Substitutions in a minibinder designed against a FabA/FabZ dehydratase

The starting design was a helical, 88-residue minibinder that sat against the β-strands and adjoining loops of a Spirochaetales β-hydroxyacyl-(acyl-carrier-protein) dehydratase, FabA/FabZ. All structures and binding effects described here were computed, not measured.

Target sequence: MSQYRTPQELLPHRPPFLFVDGLDEVSPGKVVGHKTFGEDEFFFAGHFPSYPVVPGVILVETMAQCGGAGLVEAGIYPPGVIFFLATVDKVKFRHQVRPGDTVVMTVHDEKLSNRIIRQRGILEVGGKLAVEATWMCIISDGASITAQQGNRKGNRI

Starting design: ESIDDEAERVAQKIAQFKSKEDAVDYLMEKYGDKVSKKALNRAFDYARKNFDKKKFYEALIYIASYILVNDSNDDDDALLNILQQIDQ

Predicted complex (target, then binder):
């Protein structure tokens, strides 16, 4: 189970907005990962106080983070690359994910480039299909973004 | 040929046209199942107004990359929105 790097080594995301606990399979064009949503996730208090459930948008983010982690683990992009969601399409929410649930994400690479990627994925809970989606990301170099922000702040004329 | 090599080749080709209309016609003939004419016109108009000469070619590579990565022609706004994000 630990043959893969940790999500924190692969992704720029950090708690409380890191939703991949680990990768289970990385093969050509495919990644499988998992996440357990503990009762202490920040969104349960507000979504919803009387009926805690993982928001659908967080489940889409979960799949996208898994897809990004897989690409870095496969050596296609270096650690520190930021994946910005540009589109999310063909989204279906079929089952709820509740506190304590463990989800499994399976993501396939449809088309990859240095600038834009398209992936599709599913998210399962208890062997049931809970979410499916297709998305595009813009690829950004985290080092470039950091350098640009530092230059603006340090540039006083 | 990788997607990145094809995107560079397509960007080089469309940069050679003297008019937007000719570039759009070329792309629609080859890639009309991946992008709409409306999306292309909006993208080229935006790029010409908002990207300087050094960065305009990079915008063409993003246009080509979108076309090669996308799987339908039914979203007239996505390409423009991508260009707006990279313009920042």
């Amino acid at each position: 189970m630990s043959q893969y790097r940790t999500p924190q080594e692969l992704l720029p995301h950090r708690p409380p907005f890191l939703f991949v606990d680990g990768l289970d399979e990385v093969s050509p064009g495919k990644v499988v990962g998992h996440k357990t949503f503990g009762e202490d996730e920040f969104f349960f208090a507000g979504h919803f106080p009387s009926y805690p459930v993982v928001p659908g948008v967080i489940l889409v983010e979960t799949m996208a983070q898994c897809g990004g982690a897989g690409l870095v683990e496969a050596g296609i992009y270096p650690p520190g690359v930021i994946f910005f969601l540009a589109t999310v399409d063909k989204v279906k929410f079929r089952h709820q994910v509740r506190p304590g649930d463990t989800v499994v994400m399976t993501v396939h690479d449809e088309k990859l480039s240095n600038r834009i990627i398209r992936q599709r994925g599913i998210l399962e809970v208890g062997g049931k299909l809970a979410v499916e989606a297709t998305w595009m990301c813009i690829i950004s170099d985290g080092a470039s973004i950091t350098a640009q922000q530092g230059n603006r702040k340090g540039n006083r004329i | 040929e990788s997607i990145d090599d094809e995107a560079e080749r397509v960007a080089q080709k469309i940069a050679q046209f003297k008019s937007k209309e000719d570039a759009v016609d070329y792309l629609m003939e080859k890639y009309g199942d991946k992008v709409s004419k409306k999306a292309l016109n909006r993208a080229f108009d935006y790029a010409r107004k908002n990207f300087d000469k050094k960065k305009f070619y990079e915008a063409l590579i993003y246009i080509a990359s979108y076309i090669l990565v996308n799987d339908s022609n039914d979203d007239d706004d996505a390409l423009l929105n991508i260009l707006q994000q990279i313009d920042q």

Binder Val69, in helix 4, nestled among target Lys111, Ile116, Ile117, Arg118 and Met136, while binder Tyr62, Tyr66 and Ile82 extended the nonpolar contact. Binder Asp71 formed salt bridges with target Lys90 and Arg118, and binder Asp4 hydrogen-bonded to target Asn114. Each variant was made from, and compared with, the best design so far, called the working design. Residues below are the binder's unless assigned to the target.

1. E58D/N70F/D71F caused a large predicted loss of affinity, and the variant could not be placed reliably. Phenylalanine cannot reproduce the salt bridges of loop residue Asp71, a plausible cause. However, Asn70 had touched target Met136 and Glu58 had paired with target Arg115, so any of the substitutions could have contributed.

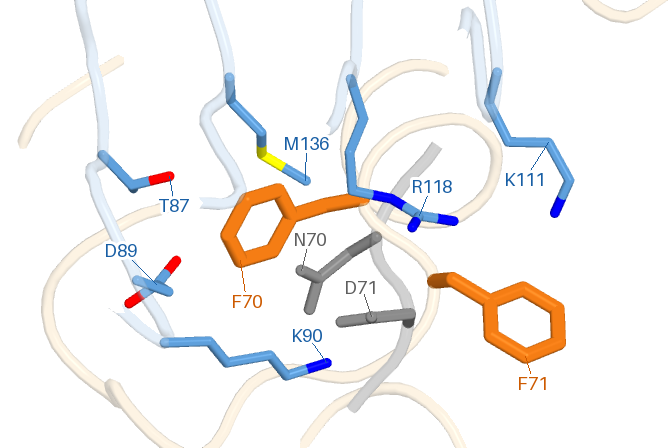
D71F and N70F on the earlier pose near target Lys90, Arg118 and Met136, with old side chains gray, new ones orange and target residues blue. The close-ups each come from a single predicted structure, whose polar contacts are dashed; a bond that most other predictions lack is treated as absent in the text.

2. V69W was predicted to destabilize the complex severely, leaving no dependable binding geometry. The indole was probably too large for the site beside target Ile116 and Met136, where valine had also made a backbone hydrogen bond to target Arg118.

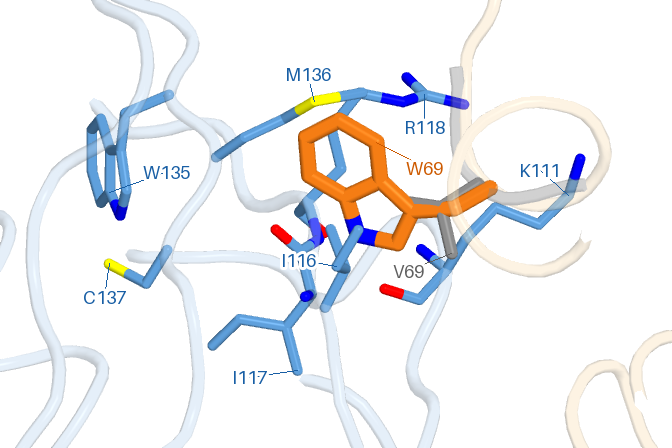
V69W on the earlier pose, among target Lys111, Ile116, Arg118 and Met136.

3. K55R left predicted affinity essentially unchanged and was not kept. Neither side chain at this helix 4 position engaged the target consistently. The salt bridge from Glu58 to target Arg115 disappeared, suggesting that it contributed little.

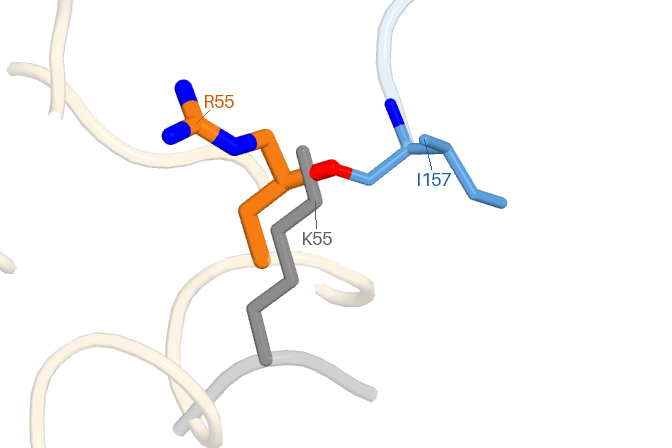
K55R with target Ile157.

4. With I3P/V69F/S72D, predicted affinity decreased. Phe69 lay against target Lys111, Leu112, Ser113 and Ile116, but lacked valine's contacts with target Ile117, Arg118 and Met136. In helix 1, Ile3 had rested on target Lys111 and Ser113, whereas proline only grazed the surface. Position 72 stayed out of contact, so the other two substitutions were the likelier causes.

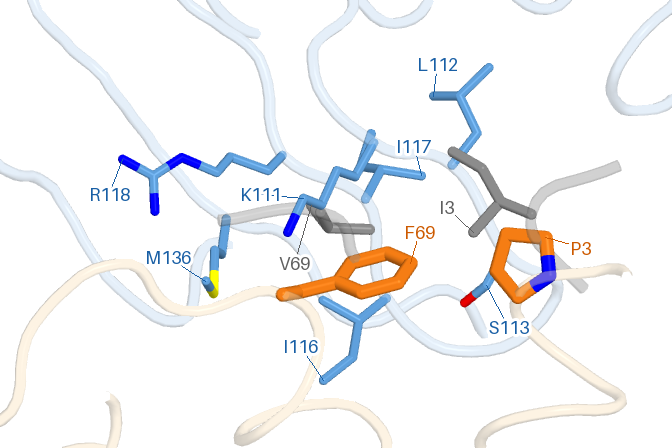
V69F and I3P near target Lys111, Leu112, Ser113 and Ile116.

5. N70K/I82Q/Q88I gave a predicted loss, and the binder shifted. Lys70 still met target Met136, and position 88 remained free. In helix 5, Gln82 retained target Ala86 and Ile138 as partners but lost target Ile116. A polar amide may have suited this hydrophobic patch poorly, although its effect was not isolated.

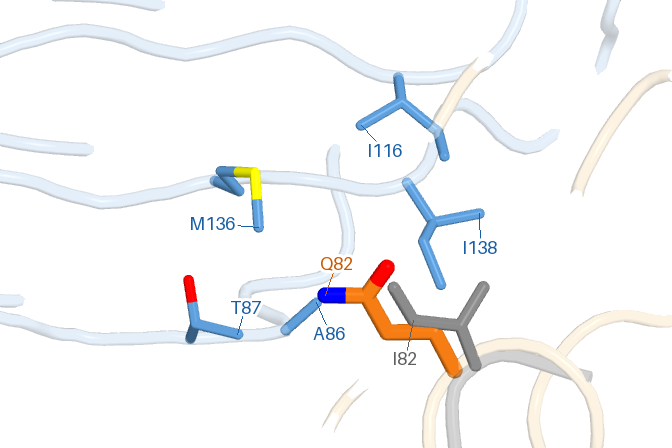
I82Q, with the old binder overlaid on the new pose, near target Ala86, Ile116 and Ile138.

6. V69F alone sharply decreased predicted affinity, and its placement was uncertain. Together with V69W, this suggested that an aromatic ring fitted poorly in valine's site. The contacts did not explain why the loss had been milder in variant 4.

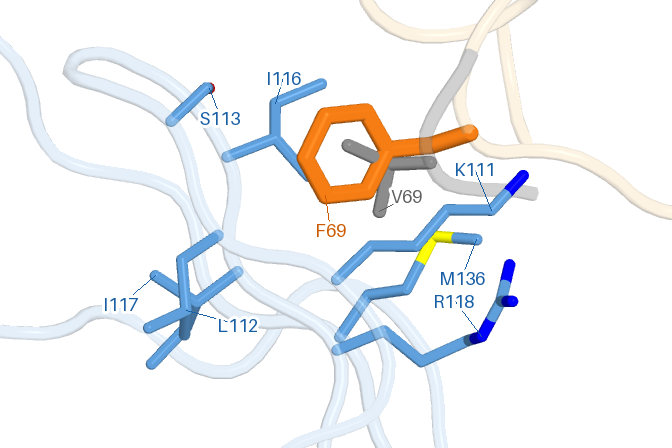
V69F with target Lys111, Ile116, Arg118 and Met136.

7. Y66M/L68I/I86L was predicted to destabilize the complex. Met66 preserved the contact with target Met136 and Leu86 engaged target Ile138 more fully, while Ile68 gave up a marginal contact with target Lys111. As the binder moved, Tyr62 gained a hydrogen bond to the backbone of target Ile139 but left target Ile116, and Val69 left target Ile117. Looser packing along helix 4 may have outweighed the gains.

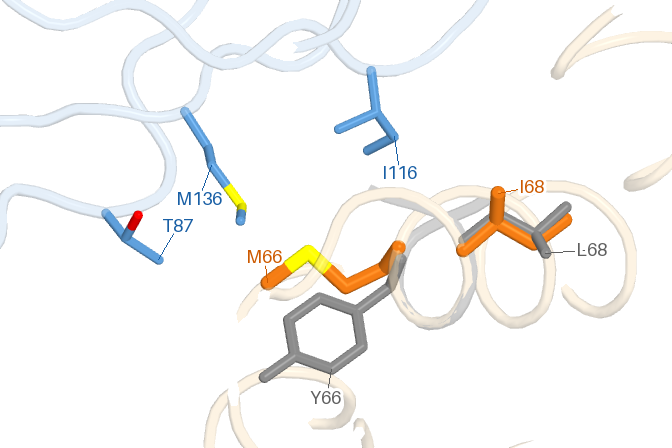
Y66M and L68I, with the old binder overlaid, near target Thr87, Ile116 and Met136.

8. Y66F was neutral for predicted affinity, so the starting sequence remained the working design. Despite a shift in pose, the ring in helix 4 still covered target Met136, implying that the tyrosine hydroxyl was dispensable.

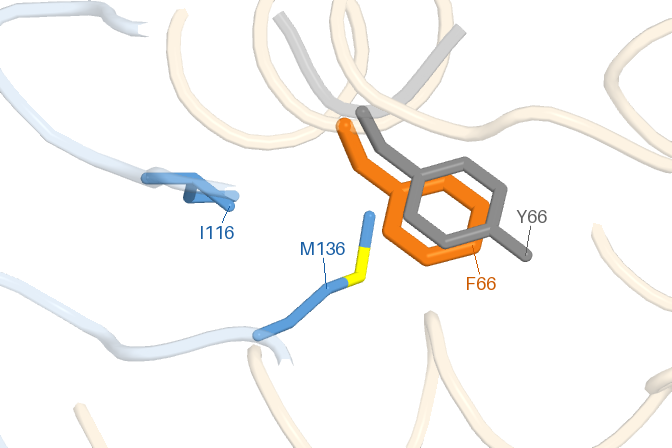
Y66F beside target Ile116 and Met136.

9. Q85M increased predicted affinity and entered the working design. Gln85, in helix 5, had contacted target Ile138; methionine kept that contact and also reached target Ala86 as the binder resettled. A flexible, nonpolar side chain probably matched these hydrophobic strand residues better than an amide did.

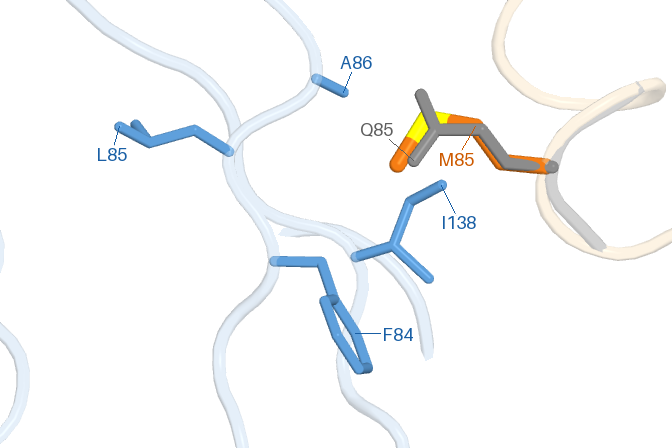
Q85M, with the old binder overlaid, near target Phe84, Ala86 and Ile138.

10. A78P produced a large predicted loss. Proline pressed against target Thr87, which alanine had only brushed, and the binder moved. Leu68 gained a backbone hydrogen bond to target Lys111, Met85 exchanged target Ala86 for Phe84, and Asp71 lost its salt bridge to target Arg118. Lacking a backbone NH, proline may have distorted helix 5 and displaced the preceding loop.

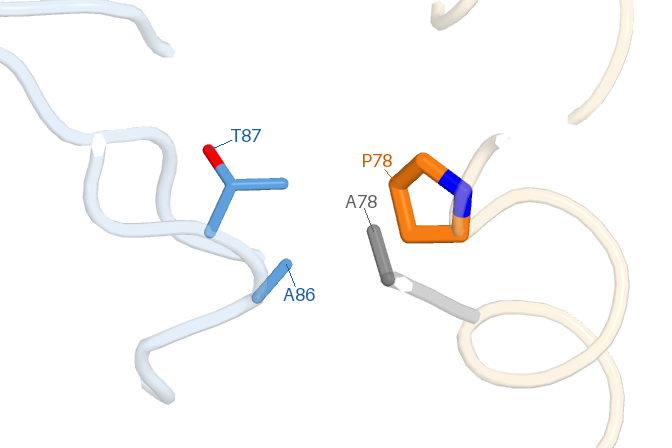
A78P beside target Ala86 and Thr87.

11. K54Q/E58P/V69L decreased predicted affinity. Leu69 kept the backbone hydrogen bond to target Arg118 but no longer packed against that residue. Pro58 lost glutamate's contact with target Ile145, and position 54 stayed clear of the target. Ile3 and Ser65 also parted from target Ser113 and Ile116, respectively. Either the longer leucine or a proline in helix 4 could have been responsible.

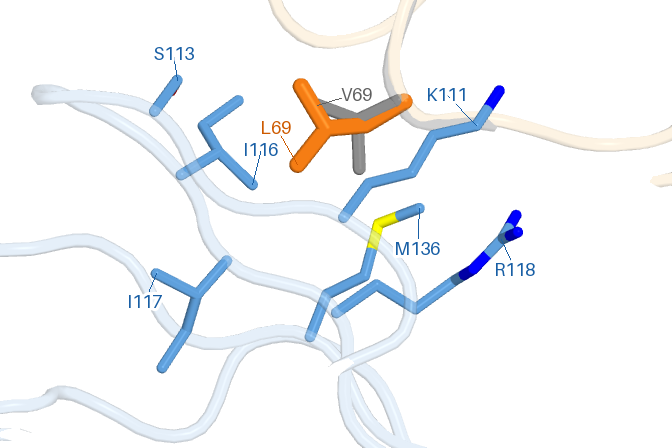
V69L, with the old binder overlaid, among target Lys111, Ile116, Ile117 and Arg118.

12. D4L/K18R/S65V was predicted to destabilize the complex strongly, and no trustworthy arrangement emerged. Leucine cannot make the side-chain hydrogen bonds that had tied Asp4 to target Asn114, which offered one explanation. Ser65 had rested on target Ile116 and Lys18 had skimmed target Arg156, and the effects could not be separated.

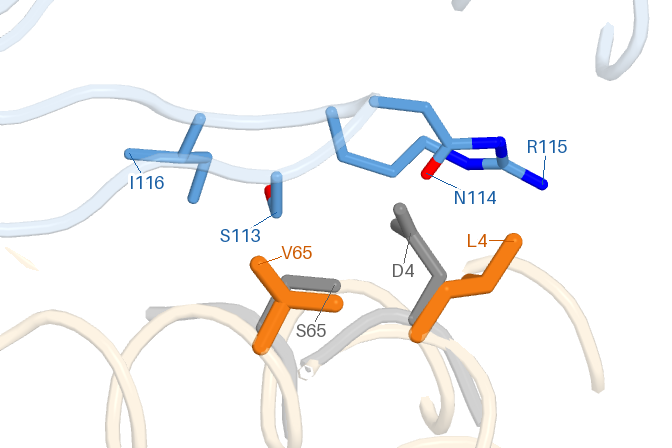
D4L and S65V near target Ser113, Asn114, Arg115 and Ile116.

13. Q16H made no appreciable difference to predicted affinity and was set aside. Neither glutamine nor histidine at this helix 1 position held a persistent contact with the target.

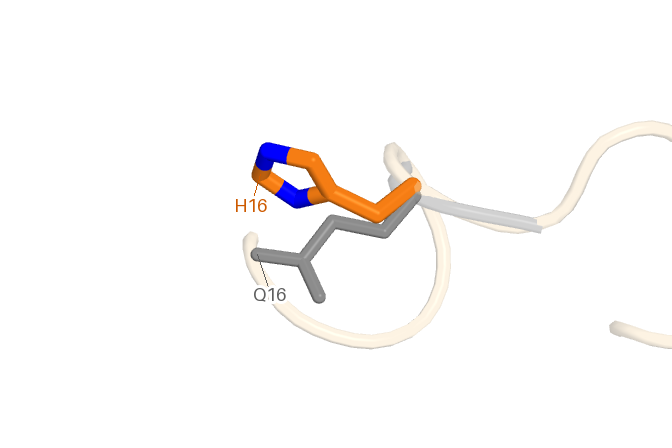
Q16H, with the old binder overlaid and no target residue near enough to draw.

14. S65T brought a predicted gain and was carried forward. Both residues lay against target Ile116, but the pose shifted and Val69 released target Ile117, a contact that was apparently not essential. Threonine's additional methyl group may have improved the fit of helix 4 against the isoleucine, although the contacts alone did not establish this.

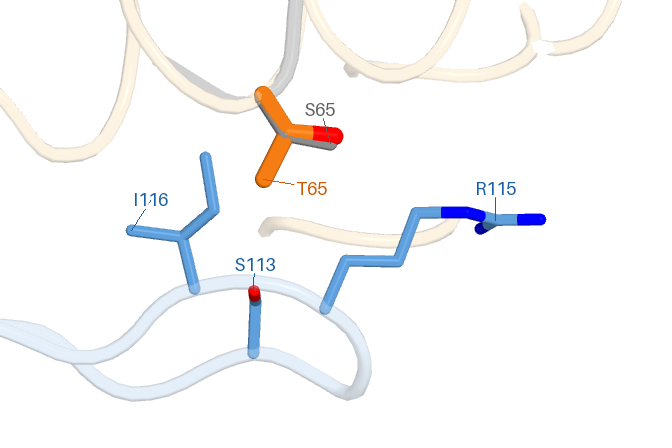
S65T, with the old binder overlaid, near target Ser113, Arg115 and Ile116.

15. K53D/I61L/N73P was predicted to stabilize the complex, and the variant became the working design. Loop residue Asp53 formed a salt bridge with target Arg156, where lysine had found no partner. Leu61 maintained the contact with target Arg115, and position 73 remained unengaged. In the adjusted pose, Asp4 paired with target Arg115 and the Ala15 backbone hydrogen-bonded to target Asn155. The charge reversal plausibly suited the target's basic C-terminal tail, but no substitution was tested alone.

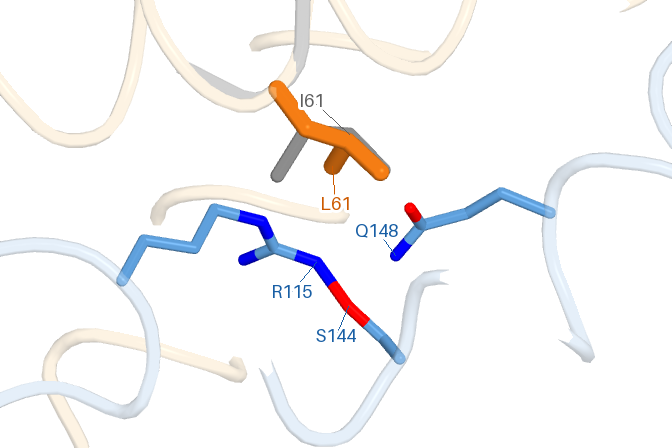
I61L, with the old binder overlaid, near target Arg115, Ser144 and Gln148.

16. After K49E, predicted affinity stayed level, and the substitution was not retained. This helix 3 position had no lasting target contact with either charge. Hydrogen bonds from the Ala15 and Gln16 backbones to target Asn155 were lost without evident cost, suggesting that they mattered little.

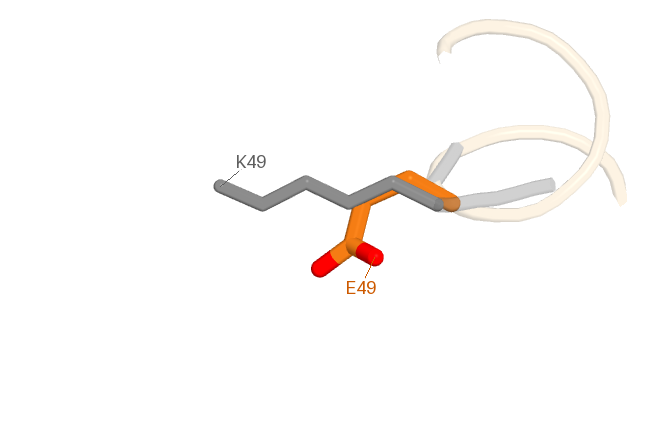
K49E, with no target residue close enough to show.

17. I82Y markedly decreased predicted affinity. Tyrosine kept the contacts with target Ile116 and Ile138, added target Ala86, Thr87 and Met136, and hydrogen-bonded to that threonine. Meanwhile, Asn70 lost target Met136. The ring may have crowded the interface, although the contacts did not account for so large a loss.

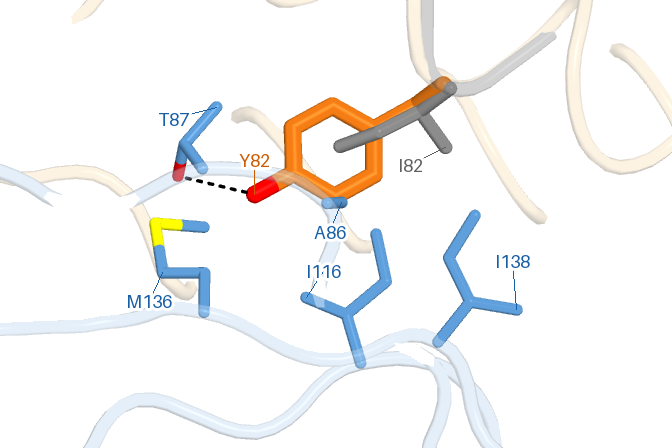
I82Y among target Ala86, Thr87, Ile116, Met136 and Ile138.

18. S19T/R48Q/K55R yielded no clear predicted gain or loss and was not adopted. In helix 3, Gln48 lost arginine's hydrogen bond to the backbone of target Arg156, but kept its other bonds to the tail and packed against target Ile157, possibly an even exchange. Position 19 still only grazed target Ile157, and position 55 remained free.

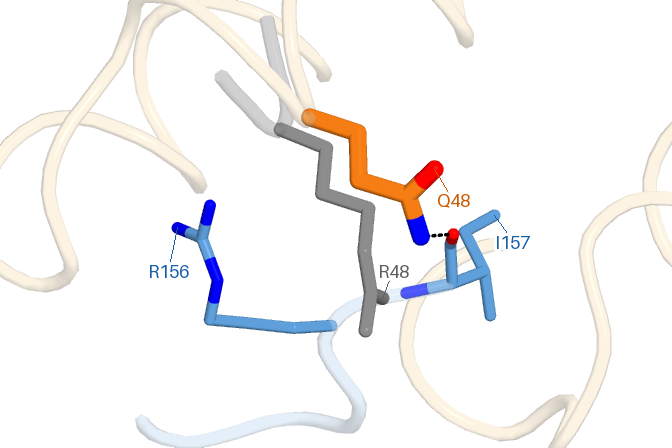
R48Q beside target Arg156 and Ile157.

The best design overall was variant 15, which carried K53D/I61L/S65T/N73P/Q85M. It showed a large predicted gain in affinity over the start, and its interface was modelled with confidence.

Final design: ESIDDEAERVAQKIAQFKSKEDAVDYLMEKYGDKVSKKALNRAFDYARKNFDDKKFYEALLYIATYILVNDSPDDDDALLNILQMIDQ

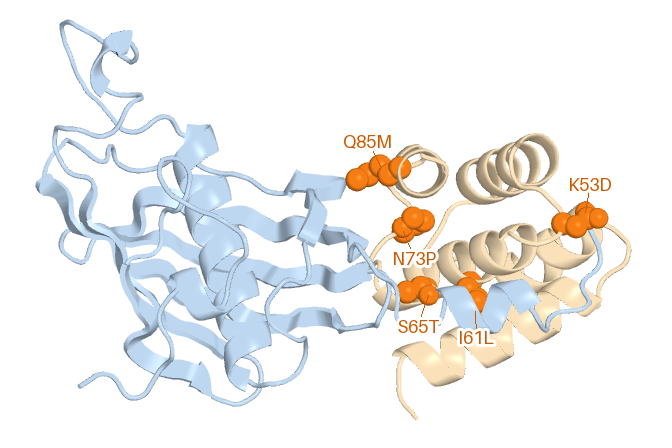
The final complex, with the target pale blue, the binder pale orange and side chains that differ from the start as orange spheres.

Taken together, the predictions favored closely fitting, mostly nonpolar side chains over target Ala86, Ile116, Met136 and Ile138. On the binder, these were a compact valine at 69, isoleucine at 82, methionine at 85 and threonine at 65, with either tyrosine or phenylalanine at 66. Around this core, they favored designs with acidic groups facing basic ones: Asp71 against target Lys90 and Arg118, Asp4 against target Arg115 and neighboring Asn114, and Asp53 against target Arg156. Each of these aspartates, however, was varied only in combination. The predictions argued against aromatic residues at 69 or 82 and proline at 78, and more tentatively against glutamine at 82 or nonpolar replacements for Asp4 and Asp71.